# A minibinder against a bacterial four-helix bundle

The target is a bacterial four-helix bundle protein, and its sequence here may be one domain of a longer chain. The site is mostly helical and brings a short stretch near the amino terminus together with the carboxy-terminal end of the chain.

Target sequence: MAFKFESLKIWKESVKFASEVYDLTKKFPKSEQFGLTNQLNRAAVSISLNIAEGEGRGSDSDLSRFIRIAIGSLNEVVTILHVCLDQKYISQKEFDIFYKRCENISKMLHGFLNYLKL

The starting design, a minibinder of 92 residues: SEEKRRLLERIIERLREARDEVLREYGLPPDFPEVESAFEFLKDVARRAVANDRSVSRPLLEHIAAPHVDPDADEHTRDLIDRAADIFEELL

All structures and outcomes described here are computed predictions, untested by experiment.

The binder's second and third helices meet around target Tyr115, and the loop after the third helix lies against target Lys9, Ile10, Met108 and Phe112. Each variant is made from the incumbent, the best design so far, and its replacements are carried forward only if it does better.

## The binder's helical face and adjoining loop

The first variant is p.Arg48Lys/p.Pro71Asp. Binder Arg48 forms a salt bridge with target Asp60, rests against Tyr115 and Leu118, and hydrogen-bonds to the Leu116 backbone, while binder Pro71 has no lasting contact. The variant is predicted to underperform the incumbent in binding, and no reliable bound arrangement emerges. Lysine keeps the charge but may lack arginine's reach and hydrogen-bonding range, although either replacement could be responsible.

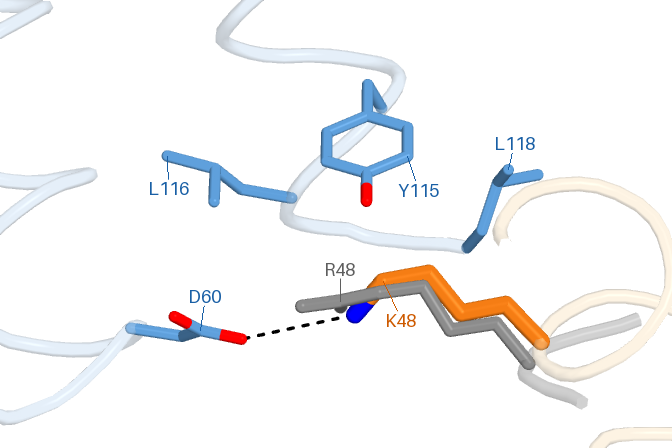
The p.Arg48Lys replacement, with the old side chain in gray, the new one in orange, and target Asp60, Tyr115, Leu116 and Leu118 in blue. Here and below, any dashes link polar atoms that lie close in one sampled model; the text goes by what most predictions agree on, which may be fewer bonds.

In p.Pro67Ile, the binder exchanges a loop proline that touches target Ile10, Met108 and Phe112 and hydrogen-bonds, backbone to backbone, with Lys9 and Ile10. The predicted affinity trails that of the incumbent, and the binder's placement is uncertain. Both residues are nonpolar, so the difference may lie in how the proline ring restrains the backbone.

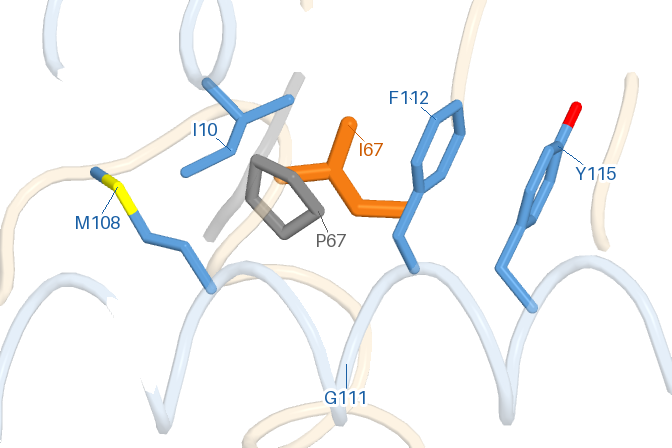
Binder p.Pro67Ile beside target Ile10, Met108, Gly111, Phe112 and Tyr115.

The variant p.Ser37Ala/p.His68Phe alters a second-helix serine with no persistent contact and a loop histidine lying against target Phe112 and Tyr115. Its computed affinity rises above the incumbent's, and both replacements are carried forward. Binder Phe68 keeps the histidine's partners and adds target Leu8, suggesting that a nonpolar ring suits this hydrophobic patch. Binder Ala37 gains no contact but may stabilize its helix, so the credit cannot be assigned.

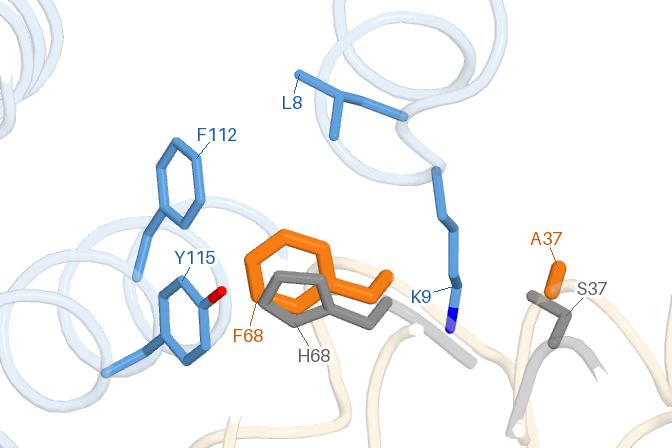
Binder p.Ser37Ala/p.His68Phe, with target Leu8, Lys9, Phe112 and Tyr115.

The replacement p.Ile64Phe falls in the third helix, where isoleucine sits against target Asn114 and Tyr115. This binder is predicted to underperform the incumbent by a wide margin and cannot be placed with confidence. A rigid ring is probably hard to fit without shifting the neighboring contacts.

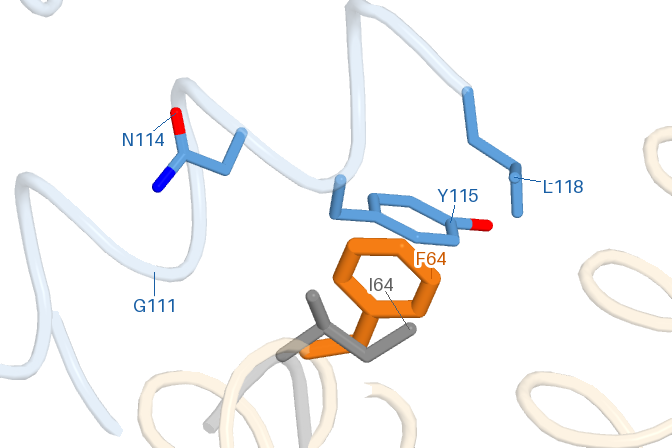
Binder p.Ile64Phe among target Gly111, Asn114, Tyr115 and Leu118.

With Phe68 now beside it in the binder, p.Pro67Ile again removes the proline that meets target Lys9, Ile10, Met108 and Phe112. The modelled affinity falls far short of the incumbent's, with no dependable complex. The new neighbor apparently cannot make up for the proline.

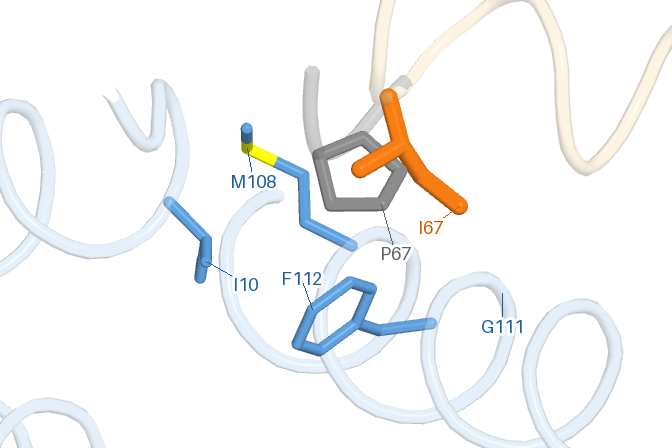
Binder p.Pro67Ile facing target Ile10, Met108, Gly111 and Phe112.

The pair p.Ile64His/p.Pro67Met changes both the isoleucine against target Asn114 and Tyr115 and the proline against target Ile10, Met108 and Phe112. Predicted affinity sinks far below the incumbent's, and the new contacts are unresolved. A polar ring may fit poorly in the helix and a flexible methionine may loosen the loop, but their effects cannot be separated.

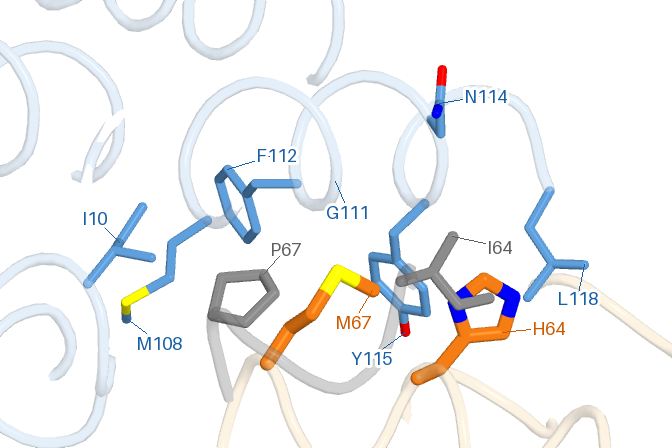
Binder p.Ile64His/p.Pro67Met, with target Ile10, Met108, Phe112, Asn114 and Tyr115.

In p.Phe68Leu, an aliphatic side chain replaces the ring that touches target Leu8, Phe112 and Tyr115. The variant is expected to bind far less well than the incumbent, and it has no well-defined position on the target. Since histidine and phenylalanine both support a defined complex, a flat ring seems to matter more here than hydrophobicity alone.

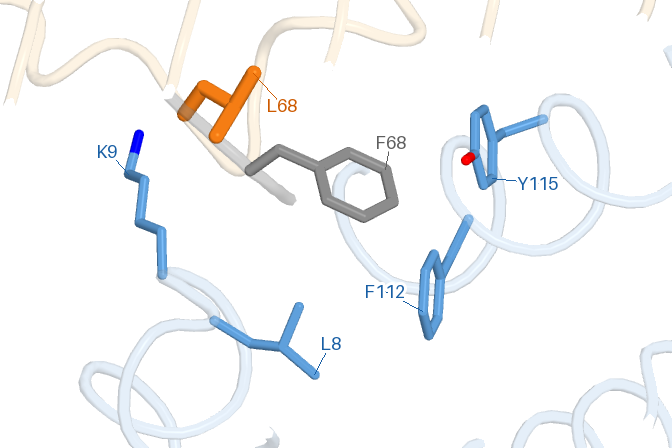
Binder p.Phe68Leu, laid onto the earlier design's pose, with target Leu8, Lys9, Phe112 and Tyr115.

## The end of the binder's third helix

The replacement p.Ala66Asn changes an alanine that only grazes target Lys9 and Met108. The predicted affinity exceeds that of the incumbent, and the asparagine is kept. Binder Asn66 hydrogen-bonds to target Lys9 through both backbone and side chain and settles against Met108, while binder Asp70 loses its salt bridge to that lysine. The longer, polar side chain probably closes a gap, gaining more than the salt bridge supplies.

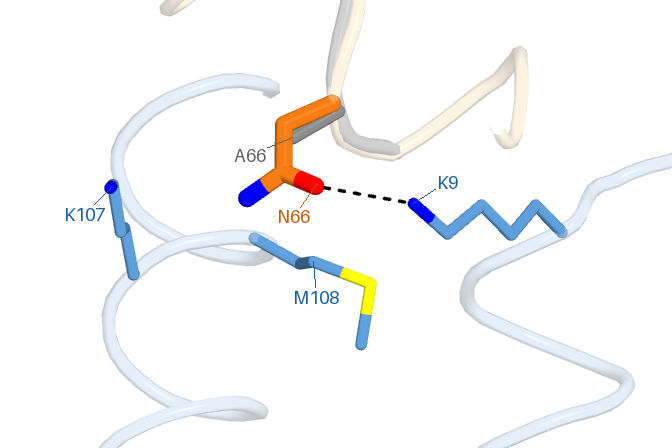
Binder p.Ala66Asn near target Lys9, Lys107 and Met108.

On this new incumbent, p.Ile64Phe again enlarges the residue beside target Asn114 and Tyr115. Computed affinity drops far below the incumbent's, leaving no trustworthy view of the contacts. The bonds made by binder Asn66 seemingly do not offset the added bulk.

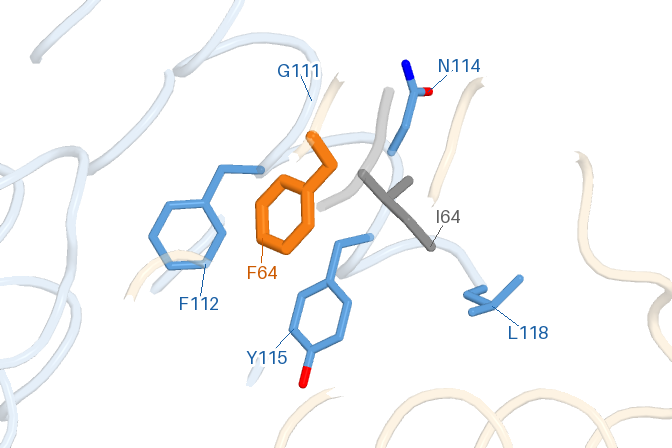
Binder p.Ile64Phe, superposed on the earlier design's pose, with target Gly111, Phe112, Asn114 and Tyr115.

The variant p.Glu62Leu/p.Pro67Ile replaces a glutamate with no stable target partner and the loop proline, whose contacts now include target Gly111. It is predicted to underperform the incumbent greatly, and its bound geometry is uncertain. Losing the proline could account for this, so little can be inferred about the leucine.

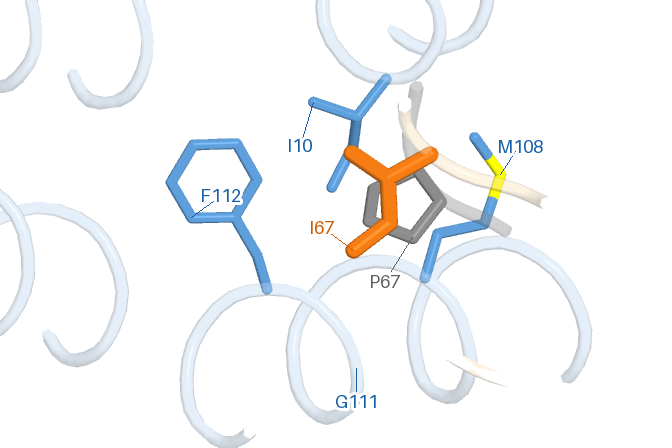
Binder p.Pro67Ile, with target Ile10, Met108, Gly111 and Phe112.

## Around target Tyr115 and Phe112

In the second helix, p.Asp44Tyr replaces an aspartate that hydrogen-bonds to target Tyr115. The expected affinity trails the incumbent's by a long way, and no clear binding mode appears. A bulky phenol in place of a small carboxylate may both forfeit the bond and crowd the target tyrosine.

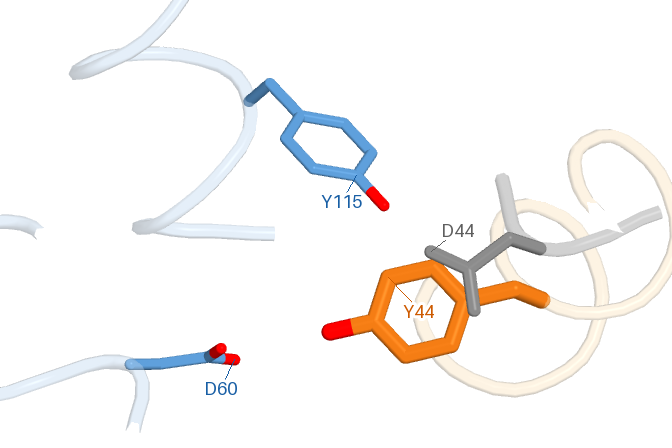
Binder p.Asp44Tyr beside target Asp60 and Tyr115.

Made alone next to binder Asn66, p.Pro67Ile removes the proline that spans target Lys9, Ile10, Met108, Gly111 and Phe112. Modelled affinity sinks far below the incumbent's. The isoleucine touches only target Met108 and Phe112, and the backbone hydrogen bonds are gone. Binder Asn66 also loses its bonds to target Lys9, and binder Phe68 leaves target Leu8, although binder Asp44 gains packing against target Tyr115. The proline thus appears to position its neighbors as well as itself.

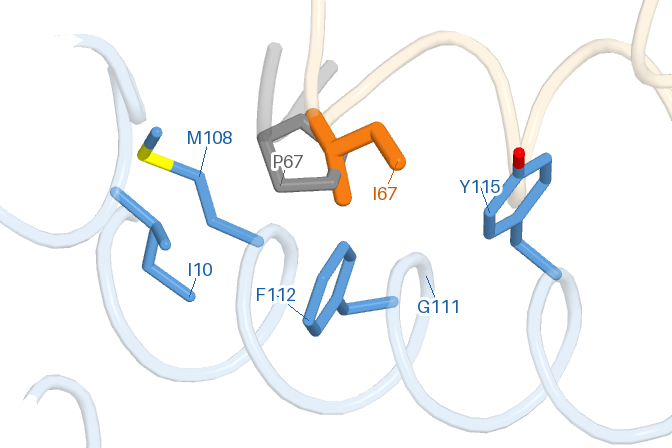
Binder p.Pro67Ile among target Ile10, Met108, Gly111, Phe112 and Tyr115.

The replacement p.Pro67Asn puts a polar residue where proline meets that same, largely nonpolar patch. This binder is predicted to underperform the incumbent. The asparagine touches target Met108 and Phe112 and bonds to the Met108 backbone, but lacks the backbone links to Lys9 and Ile10. Binder Asn66 loses its side-chain bond to target Lys9 and its contact with Met108, and binder Phe68 parts from target Leu8. Gains elsewhere, binder His63 bonding to target Gly111 and binder Asp44 resting on target Tyr115, apparently cannot repay the disturbed loop.

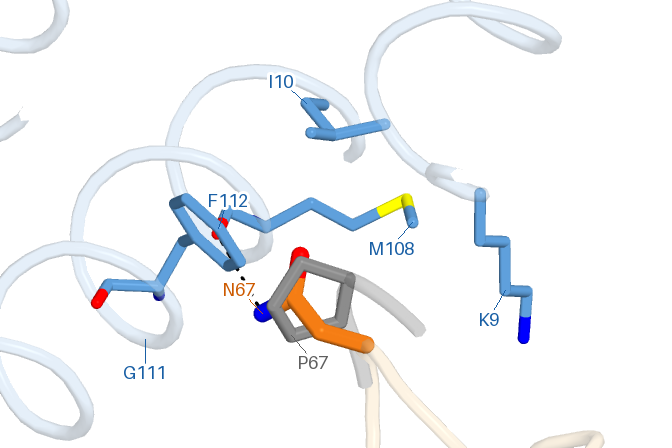
Binder p.Pro67Asn, with target Lys9, Ile10, Met108, Gly111 and Phe112.

With p.Phe41Thr, the second helix exchanges a ring that lies against target Tyr115 for a small polar group. The computed affinity lags far behind the incumbent's, and the complex is poorly defined. Threonine is probably too short to cover the tyrosine and may also weaken the helix.

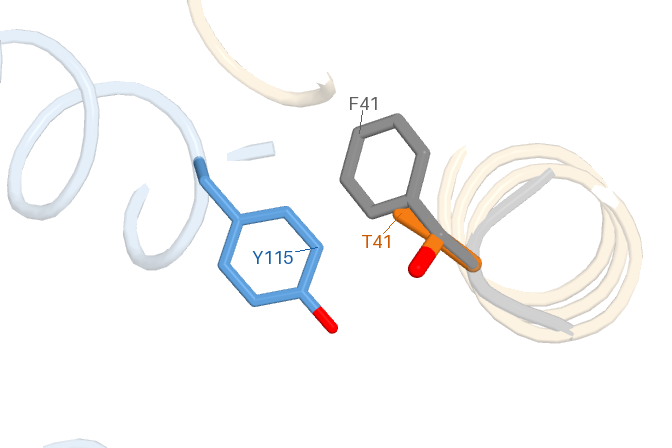
Binder p.Phe41Thr, laid onto the earlier design's pose, beside target Tyr115.

The variant p.Ile64Phe/p.Pro67Ile alters the contact with target Asn114 and Tyr115 together with the link to target Lys9 and Ile10. Predicted affinity falls below the incumbent's, though less steeply than with either replacement alone. Binder Phe64 meets target Tyr115 and Leu118, while binder Ile67 touches target Ile10, Gly111 and Phe112 and keeps the backbone bond to Ile10. Target Lys9 gains a backbone bond with binder Phe68 and a salt bridge with binder Asp70, but binder His63 loses hold of target Gly111 and Asn114. The ring can apparently be housed, at the price of a rearranged interface.

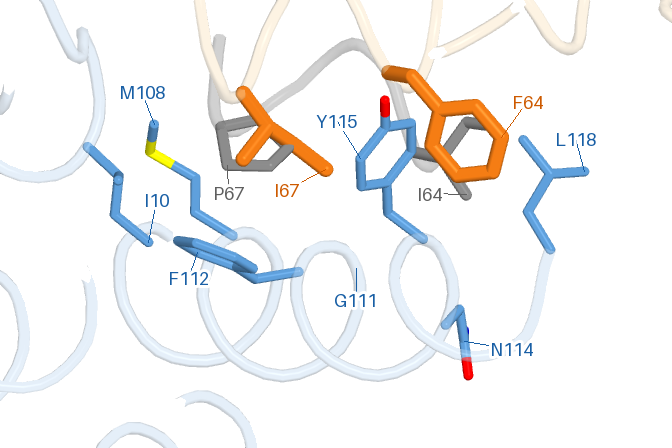
Binder p.Ile64Phe/p.Pro67Ile, with target Ile10, Gly111, Phe112, Asn114, Tyr115 and Leu118.

## The third helix and its flanking loops

In p.Ile64Phe/p.Asp74Asn, the isoleucine against target Asn114 and Tyr115 changes along with a loop aspartate that has no sustained contact. The binder is predicted to underperform the incumbent severely, and its contacts cannot be assigned. The result resembles p.Ile64Phe alone, which suggests that removing the charge offers no rescue.

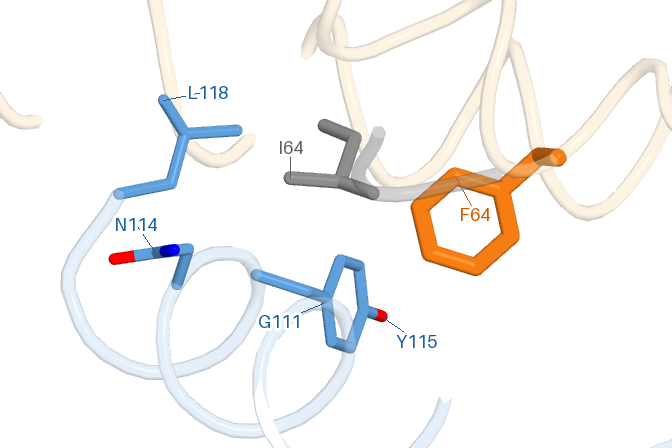
Binder p.Ile64Phe, overlaid on the earlier design's pose, with target Gly111, Asn114, Tyr115 and Leu118.

The pair p.Asp53Gly/p.Ile64Phe changes the same isoleucine and an aspartate in the preceding loop, also without a regular target partner. The modelled affinity trails far behind the incumbent's, with no settled orientation. Any flexibility that glycine adds seems insufficient to accommodate the ring.

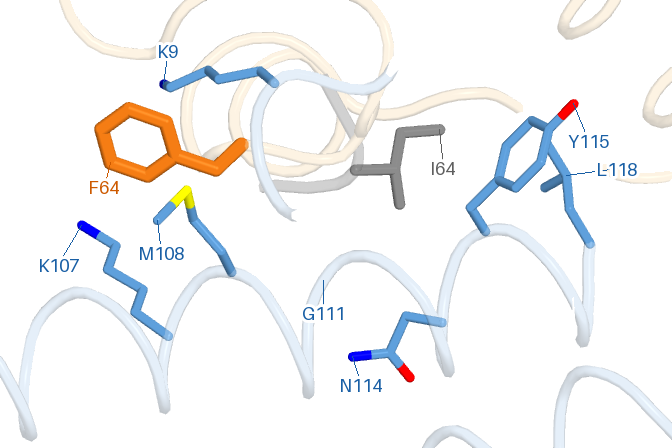
Binder p.Ile64Phe, set onto the earlier design's pose, with target Lys9, Met108, Gly111, Asn114 and Tyr115.

The replacement p.Pro71Val changes a loop proline that makes no lasting contact with the target. Predicted affinity rises above the incumbent's, and the valine is kept. It makes no steady contact either, so the interface does not explain the gain; an effect on loop shape is possible.

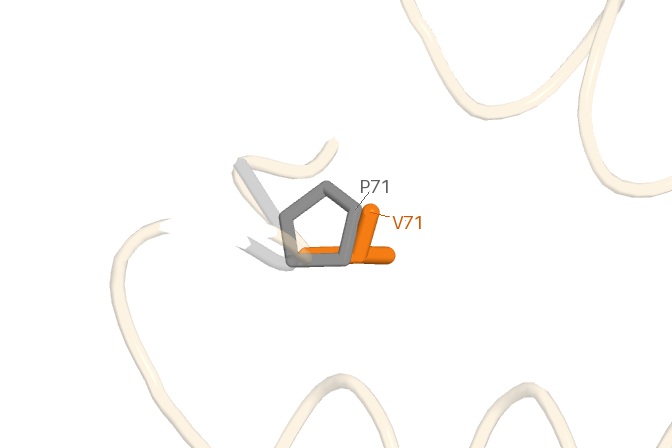
Binder p.Pro71Val, with no target residue near enough to be drawn.

## The interface as a whole

The best design overall carries p.Ser37Ala/p.Ala66Asn/p.His68Phe/p.Pro71Val. It is predicted to bind far better than the starting design, and its interface is modelled with confidence.

Final sequence: SEEKRRLLERIIERLREARDEVLREYGLPPDFPEVEAAFEFLKDVARRAVANDRSVSRPLLEHIANPFVDVDADEHTRDLIDRAADIFEELL

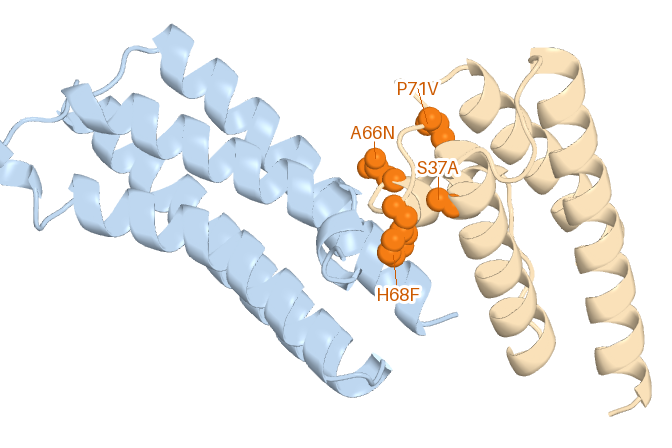
The final complex, with the target in pale blue, the binder in pale orange, and side chains that differ from the start as orange spheres.

The predictions favor a binder that surrounds target Tyr115 with an aromatic Phe41 and the compact aliphatic residues Val45 and Ile64. Polar contacts border this cluster: binder Arg48 pairs with target Asp60, binder His63 bonds to target Asn114, and binder Arg48, Asn52 and Arg54 engage the backbone at the target's carboxy terminus. Of these residues, only Phe41 and Ile64 are tested by single replacements.

Toward target Leu8, Lys9, Ile10 and Phe112, the favored binder has a hydrogen-bonding asparagine at position 66, a proline at 67 to present the backbone, and an aromatic ring at 68. Valine is preferred to proline at binder position 71, for unclear reasons. The predictions disfavor bulky rings at binder positions 44 and 64, threonine at 41, leucine at 68, and every replacement tried for Pro67.